# Reading a minibinder interface, mutation by mutation

The surface in question was a helical patch around Phe100, Thr103 and Ile206 of the target, bordered by loops and dotted with acidic side chains. The target was a putative conserved secreted protein from Rhipicephalus ticks. All structures and all gains, losses and neutral effects here were computed, not measured.

Target sequence: MNPAVLLFCIAYIASTHAFNHNGQYSQWLQEKDEQGGEHPQYSDYEWSLPEIGQGVSVTAKVFYDSTLKSTASSQNEVTEDENEPTLEDFKKLFKEVEDFFHTLSIMIKIEVVSVHQIDSLGVENKPGSLEANVTLEKLKGHVATEQDGNNTINYLFTRKPLFVKATGEEPNDHYTYYGTFKTFCSTMKSAVVVHHEGMNNSTNAIGATAWIFGLTGFDAVELDFFTMLWVFQRCPKSSCPAHCTPGCPAK

Starting binder: MKRYYISFEDDRIVVRDEKGNVVEVVPEKQFDNLLEVVRFFFKRYGEGAIRVNLRSKGIKKFLKKL

Co-folded model of the target and the binder:
């Protein structure tokens, strides 16, 4: 169990209970379901969430440790992980992250602006694994003085499993990511450590990004809709106007 | 760009166009999570063309596995 998740879940539940029981989002969805009167045709099967996050951009700053460089010896993946990950590799990864959010009507854009190797942030729990909470604090310290926009997320990718307990705990305490909950576009810098499972697997990056947005789980997306809307409203808007050129987000 | 809507209905994934016409049906069992479903349909219909029906009854198990 993630201690930061536990603390934030307690505070999150307390702050959202007034909305969760009768929140406009849940009530709005409930009313749409119950309204299947004279014209139930397409709304029952084709309904999706209202689009949110339009004009919101994420600036992704990527750090990785040396465990990502040795994937060339793992299998037959010669060209993808032959030496070390590149900016283009992470741009492809985060394009999939972006596209996934679009399927949920979360219309953010993600720009990977930097990729740097750094090996000094990981704090091992036991050989081959990281202490997630201490490693996250080191990542936060590393980026603390950067003059970034509040829409920046700092990712540390590692192949090492993430754990919270320091002494020999079983793998069931494993985290796929560990980061700053709901900090996107706030006065706190957003940082997350990601257990990377390969460039063809964006699952953990998706979860890590959602956590930074304040989404407690994808099965809770309906409950977290207004939280994300509120989080996104504090962001600096994209420079793309309503009459966007080809470089702006597609609808 | 045409949009397609994916819903989880019983043991099937149903793809509908903007007019509500069914254009494809595939078994749910071949997918472990929503990302795999989305990848499959991106390949068929293009990136950005897909929307997921969050009210479909079978979706929660695919959301929890993500």
């Amino acid at each position: 169990m993630n201690p930061a998740v536990l603390l934030f879940c307690i505070a999150y539940i307390a702050s959202t209970h007034a909305f969760n029981h009768n929140g406009q989002y849940s009530q709005w969805l409930q009313e749409k379901d119950e309204q299947g009167g004279e014209h139930p045709q397409y709304s029952d099967y084709e309904w999706s969430l209202p689009e949110i996050g339009q004009g919101v951009s994420v600036t992704a700053k990527v750090f990785y440790d040396s465990t990502l460089k040795s994937t060339a010896s793992s299998q037959n993946e010669v060209t993808e992980d032959e030496n070390e990950p590149t900016l283009e590799d992470f741009k492809k990864l985060f394009k999939e992250v972006e596209d996934f959010f679009h399927t949920l009507s979360i219309m953010i854009k993600i720009e990977v602006v930097s990729v740097h190797q750094i090996d000094s942030l990981g704090v091992e729990n036991k050989p081959g694994s990281l202490e997630a909470n201490v490693t996250l604090e080191k990542l936060k310290g590393h980026v603390a003085t950067e003059q970034d926009g509040n829409n920046t997320i700092n990712y540390l990718f590692t192949r090492k499993p993430l754990f919270v307990k320091a002494t020999g705990e079983e793998p069931n305490d494993h985290y796929t990511y560990y980061g700053t909950f709901k900090t996107f576009c706030s006065t706190m810098k957003s940082a997350v450590v990601v257990h990377h499972e390969g460039m063809n697997n964006s699952t953990n990056a998706i979860g890590a990004t959602a956590w930074i947005f304040g989404l407690t789980g994808f099965d809770a997306v309906e409950l977290d809709f207004f939280t994300m809307l509120w989080v996104f409203q504090r962001c600096p808007k994209s420079s793309c106007p309503a009459h966007c050129t080809p470089g702006c987000p597609a609808k | 760009m045409k949009r397609y809507y994916i819903s989880f209905e019983d043991d099937r994934i149903v793809v509908r166009d903007e007019k509500g016409n069914v254009v494809e049906v595939v078994p749910e069992k071949q997918f472990d999570n929503l990302l795999e479903v989305v990848r499959f349909f991106f390949k068929r219909y293009g990136e950005g063309a897909i929307r997921v029906n969050l009210r479909s009854k079978g979706i929660k198990k695919f959301l929890k596995k993500l």

Each step mutated the template, meaning the best design so far. The first template, this 66-residue minibinder, had no reliably predicted binding mode.

## Step 1: Positions 52 and 54

There was reason to expect weaker binding after mutating binder valine 52 to tyrosine and leucine 54 to tryptophan. Both put large aromatics in or near the fourth strand. Neither design docked convincingly, so contacts could not explain the drop, and the template stayed.

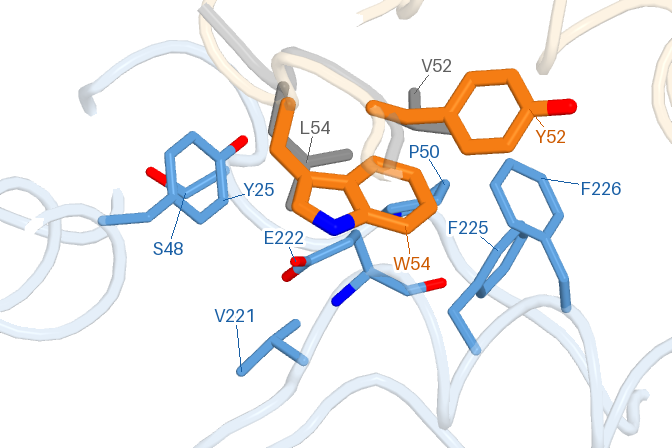
Binder Tyr52 and Trp54 near target Tyr25, Val221 and Phe225, with old side chains gray, new ones orange and target residues blue. These views use one predicted model apiece and draw its polar contacts as dashes; a bond that most other predictions lack is treated as absent in the text.

## Step 2: Position 50

The isoleucine 50 to valine variant, modelled with the target, seemed a stronger binder. A credible pose appeared, with Val50 in the fourth strand resting against target Thr103. Valine keeps the β-branching that suits a strand, and losing one carbon may have allowed a closer fit. This became the template.

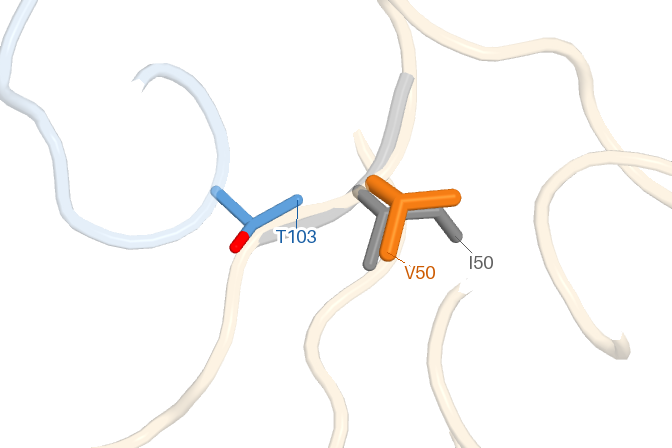
Isoleucine 50 to valine, beside target Thr103.

## Step 3: Position 35

With leucine 35 changed to phenylalanine, binding dropped sharply, per the model. From the binder's first helix, leucine had nestled against target Glu96, Thr203 and Ile206. With the rigid ring, probably too bulky for that spot, no dependable pose remained. Leucine stayed.

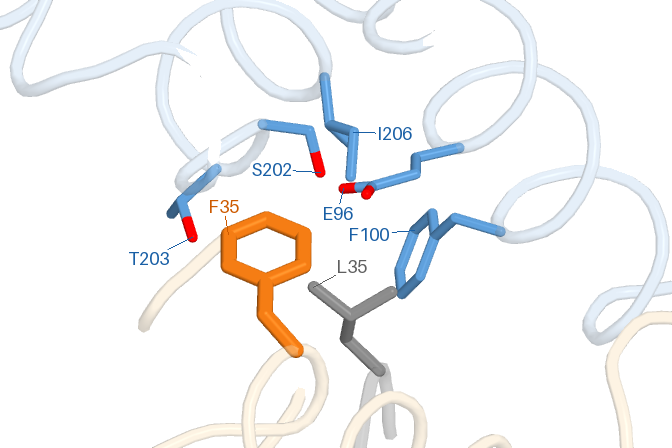
Leucine 35 to phenylalanine, among target Glu96, Thr203 and Ile206.

## Step 4: Positions 7 and 47

Mutating serine 7 to aspartate and glutamate 47 to serine gave reason to expect much stronger binding. Glu47, in a binder loop, had pressed a negative charge against target Asp99, whereas serine hydrogen-bonded to it. In the first strand, Asp7 hydrogen-bonded to target Tyr42, where serine had made no lasting contact.

The pose shifted, and binder Arg55 left target Trp47. Relieving the repulsion plausibly helped, though this step could not separate the mutations. Both were kept.

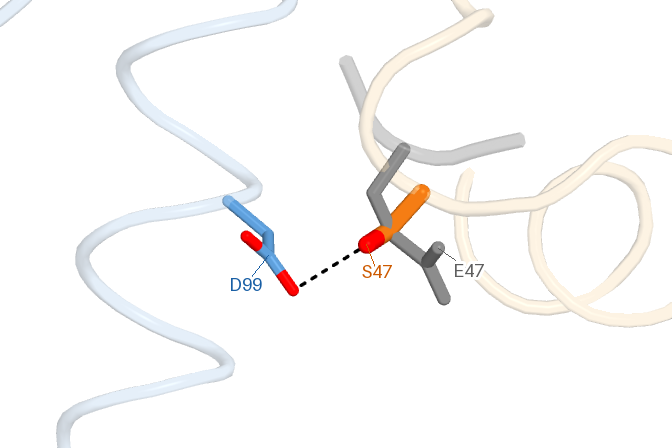
Glutamate 47 to serine, next to target Asp99.

## Step 5: Positions 5 and 18

The variant with tyrosine 5 to phenylalanine and glutamate 18 to arginine looked a far weaker binder in the model. Phe5 met target Tyr45 and Trp47, where tyrosine had lacked a regular partner. Loop position 18 went from grazing target Tyr42 to grazing Asp44 and Tyr45. Elsewhere, binder Ser47 lost its hydrogen bond to target Asp99, which may have outweighed the new aromatic packing. Neither mutation was kept.

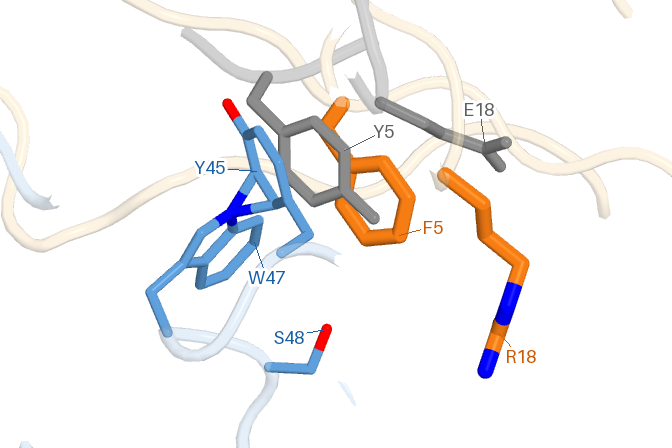
Tyrosine 5 to phenylalanine and glutamate 18 to arginine, with target Tyr45, Trp47 and Ser48.

## Step 6: Positions 35 and 66

Next came leucine 35 to valine with leucine 66 to glutamate, and predicted binding fell steeply. In a shifted pose, Val35 retained target Thr203 and Ile206 but traded Glu96 for Phe100. The terminal Leu66 had lain against target Phe100 and Phe218, while glutamate found no stable contact. A charge suits those rings poorly, although valine may have shared the blame. The template stood.

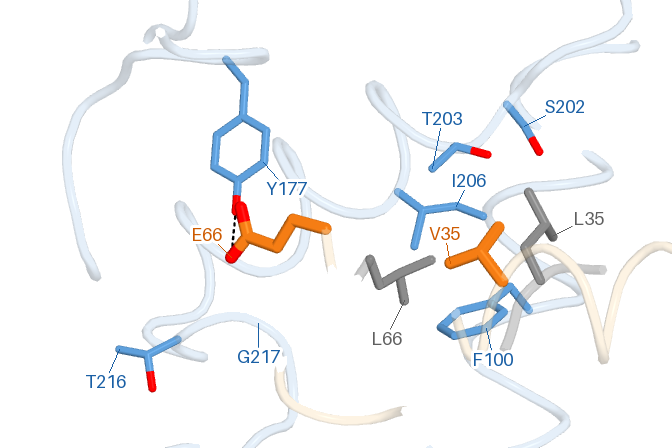
Leucine 35 to valine and leucine 66 to glutamate, with target Phe100, Thr203 and Ile206.

## Step 7: Positions 50 and 52

Much weaker binding was to be expected from valine 50 to histidine with valine 52 to asparagine. Binder Val50 had packed against target Thr103, while Val52 made a backbone-to-backbone hydrogen bond with it. The variant could not be placed reliably. Polar residues less suited to a strand may have unsettled that backbone, so both valines stayed.

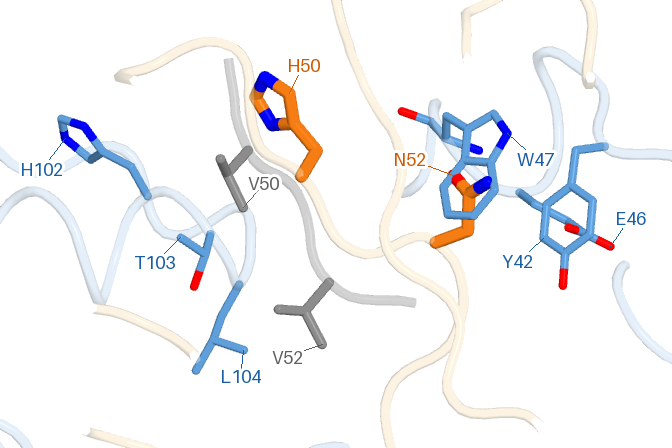
Valine 50 to histidine and valine 52 to asparagine, overlaid on the template's pose near target His102, Thr103 and Leu104.

## Step 8: Positions 5 and 42

Modelled in the complex, tyrosine 5 to phenylalanine with phenylalanine 42 to valine seemed to bind more strongly. Phe5 gained packing against target Trp47. In the first helix, Val42 kept the ring's contact with target Asp99 but not Thr103. Binder Asp7 lost its hydrogen bond to target Tyr42, and binder Leu35 and Ser47 lost packing against target Ile206 and Asp99, respectively.

These contacts did not readily explain the gain. Phe5 had also featured in step 5, so its partner mutation or context apparently mattered. Both mutations entered the template.

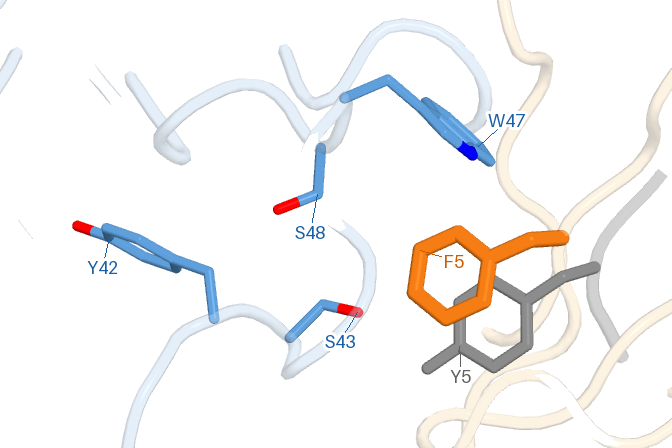
Tyrosine 5 to phenylalanine, near target Tyr42 and Trp47.

## Step 9: Positions 18 and 63

With glutamate 18 to aspartate and leucine 63 to alanine, binding dropped heavily, per the model. Position 18 only brushed the target either way. Leu63, in the second helix, had covered target Phe218 and Asp219, and alanine made no lasting contact, the likelier cause. The pose moved, bringing binder Leu35 to target Thr203 and binder Leu66 to target Ile206. The pair was discarded.

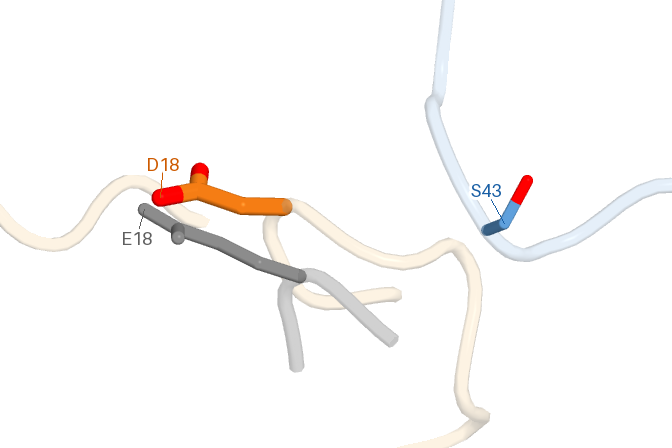
Glutamate 18 to aspartate, near target Ser43.

## Step 10: Position 47

Returning serine 47 to glutamate gave reason to expect far weaker binding. Glutamate formed a salt bridge with target Lys95, but replaced the hydrogen bond to target Asp99 with like-charge contact. As the pose shifted, binder Leu35 gained target Thr203 and binder Val42 lost target Asp99. This single mutation supported the reading of step 4: repulsion here seemed to outweigh even a salt bridge. Serine stayed.

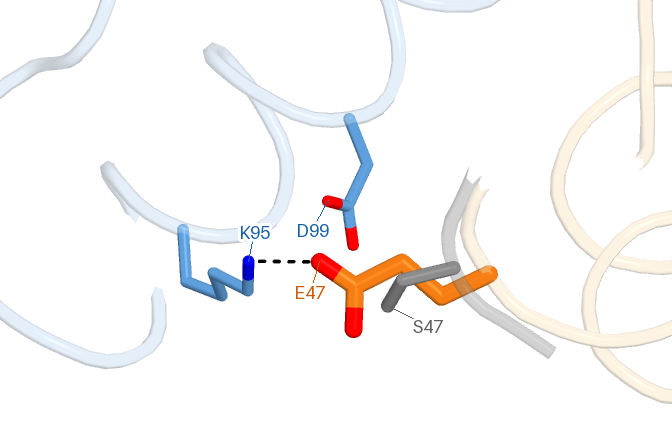
Serine 47 to glutamate, with target Lys95 and Asp99.

## Step 11: Position 51

The arginine 51 to asparagine variant was seemingly a much weaker binder when modelled. From the fourth strand, arginine had formed a salt bridge with target Glu51, packed against Thr103 and hydrogen-bonded to Ser105. Asparagine has neither that reach nor that charge, which may be why no trustworthy pose emerged. Arginine was retained.

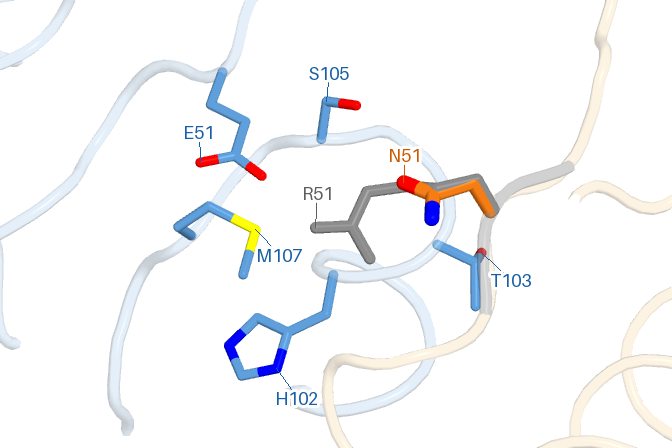
Arginine 51 to asparagine, overlaid on the template's pose by target Glu51, Thr103 and Ser105.

## Step 12: Positions 38 and 65

After valine 38 to serine and lysine 65 to glycine, binding rose, per the model. In the first helix, Ser38 kept valine's contact with target Phe100 but gave up Thr103. Near the tail, Gly65 skimmed target Thr203, where lysine had had no fixed partner. The binder resettled, with its Leu35 gaining target Thr203 and Ile206 and its Arg51 leaving target Thr103. Smaller residues perhaps allowed better seating, though neither could be credited alone. Both were carried forward.

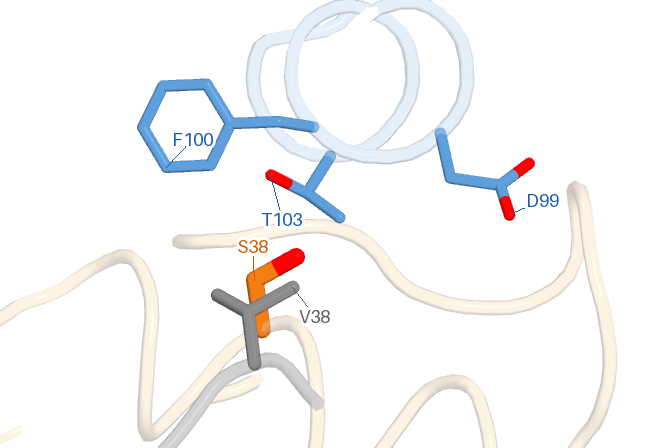
Valine 38 to serine, by target Asp99, Phe100 and Thr103.

## Step 13: Positions 16 and 34

Arginine 16 to isoleucine with leucine 34 to asparagine was expected to weaken binding greatly. Ile16, in the second strand, met target Tyr42, where arginine had held no steady contact. In the first helix, polar Asn34 only grazed target Phe100, which leucine had packed against.

The shifted pose cost binder Leu35 its hold on target Thr203 and Ile206, and binder Leu54 swapped target Val221 for Leu49. New contacts, binder Ser47 to target Lys95 and binder Phe62 to target Phe100, apparently could not compensate. The template was unchanged.

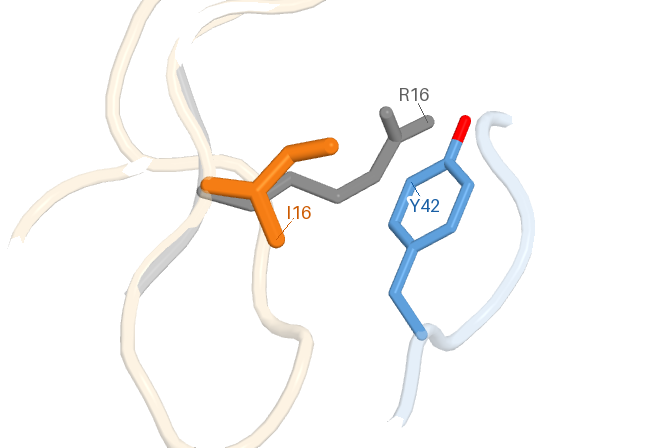
Arginine 16 to isoleucine, beside target Tyr42.

## Step 14: Position 55

The modelled arginine 55 to lysine variant seemed about equal as a binder. In this loop, arginine had both packed against target Glu222 and formed a salt bridge with it. Lysine kept the packing and added target Trp47 but lost the bridge, possibly an even trade. Arginine stayed.

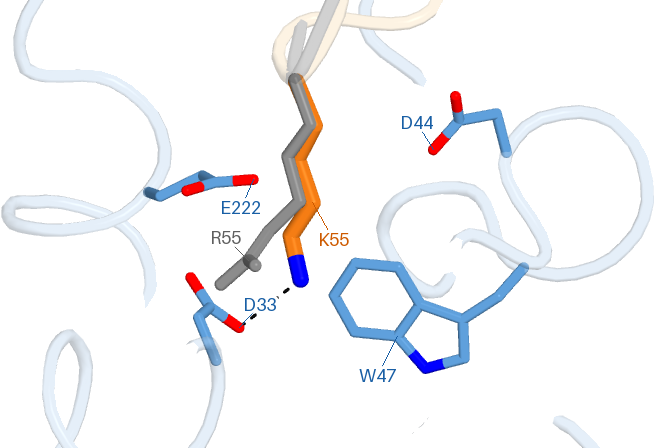
Arginine 55 to lysine, near target Trp47 and Glu222.

## Step 15: Positions 34 and 35

With leucine 34 to alanine and leucine 35 to glutamate, predicted binding plunged. The leucines had covered target Phe100, Glu96, Thr203 and Ile206. In a different pose, Ala34 met target Phe226, Leu229 and Trp230, while Glu35 touched Trp230 and formed a salt bridge with Lys182. Binder Arg55 traded packing on target Glu222 for Glu46, and binder Leu63 left target Asp219. The helix had apparently lost its hydrophobic anchor, and the pair was dropped.

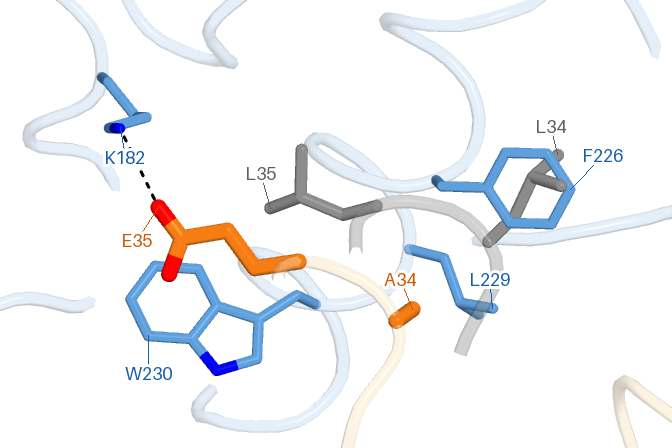
Leucine 34 to alanine and leucine 35 to glutamate, with target Lys182, Phe226, Leu229 and Trp230.

## What this target wanted

The best design came from step 12, with a confidently modelled interface and far stronger predicted binding than the start. It carried Phe5, Asp7, Ser38, Val42, Ser47, Val50 and Gly65.

Final binder: MKRYFIDFEDDRIVVRDEKGNVVEVVPEKQFDNLLEVSRFFVKRYGSGAVRVNLRSKGIKKFLKGL

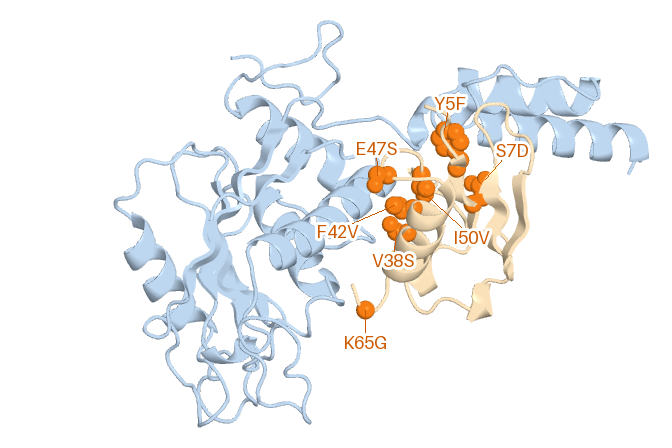
The final complex, target pale blue and binder pale orange, with side chains changed from the start as orange spheres.

The predictions favored leucines at binder positions 34, 35, 63 and 66, covering target Phe100, Thr203, Ile206 and Phe218, although only Leu35 was tested alone. Along the strand, they favored Val50 against target Thr103 and Val52 bonded to its backbone, followed by Leu54 on target Leu104 and Val221.

Around the acidic edge, they favored small, neutral Ser47 at target Asp99 and long, positive Arg51 at target Glu51. Binder Arg3, Arg39 and Arg55 also formed salt bridges, with target Glu51, Glu96 and Glu222 respectively. The first two went untested, and position 55 tolerated lysine. Smaller residues at binder positions 38, 42 and 65 were favored only in combinations.

The models argued against a negative charge facing target Asp99, an aromatic ring at binder position 35, asparagine in place of Arg51, and variants that shrank the anchoring leucines or made them polar.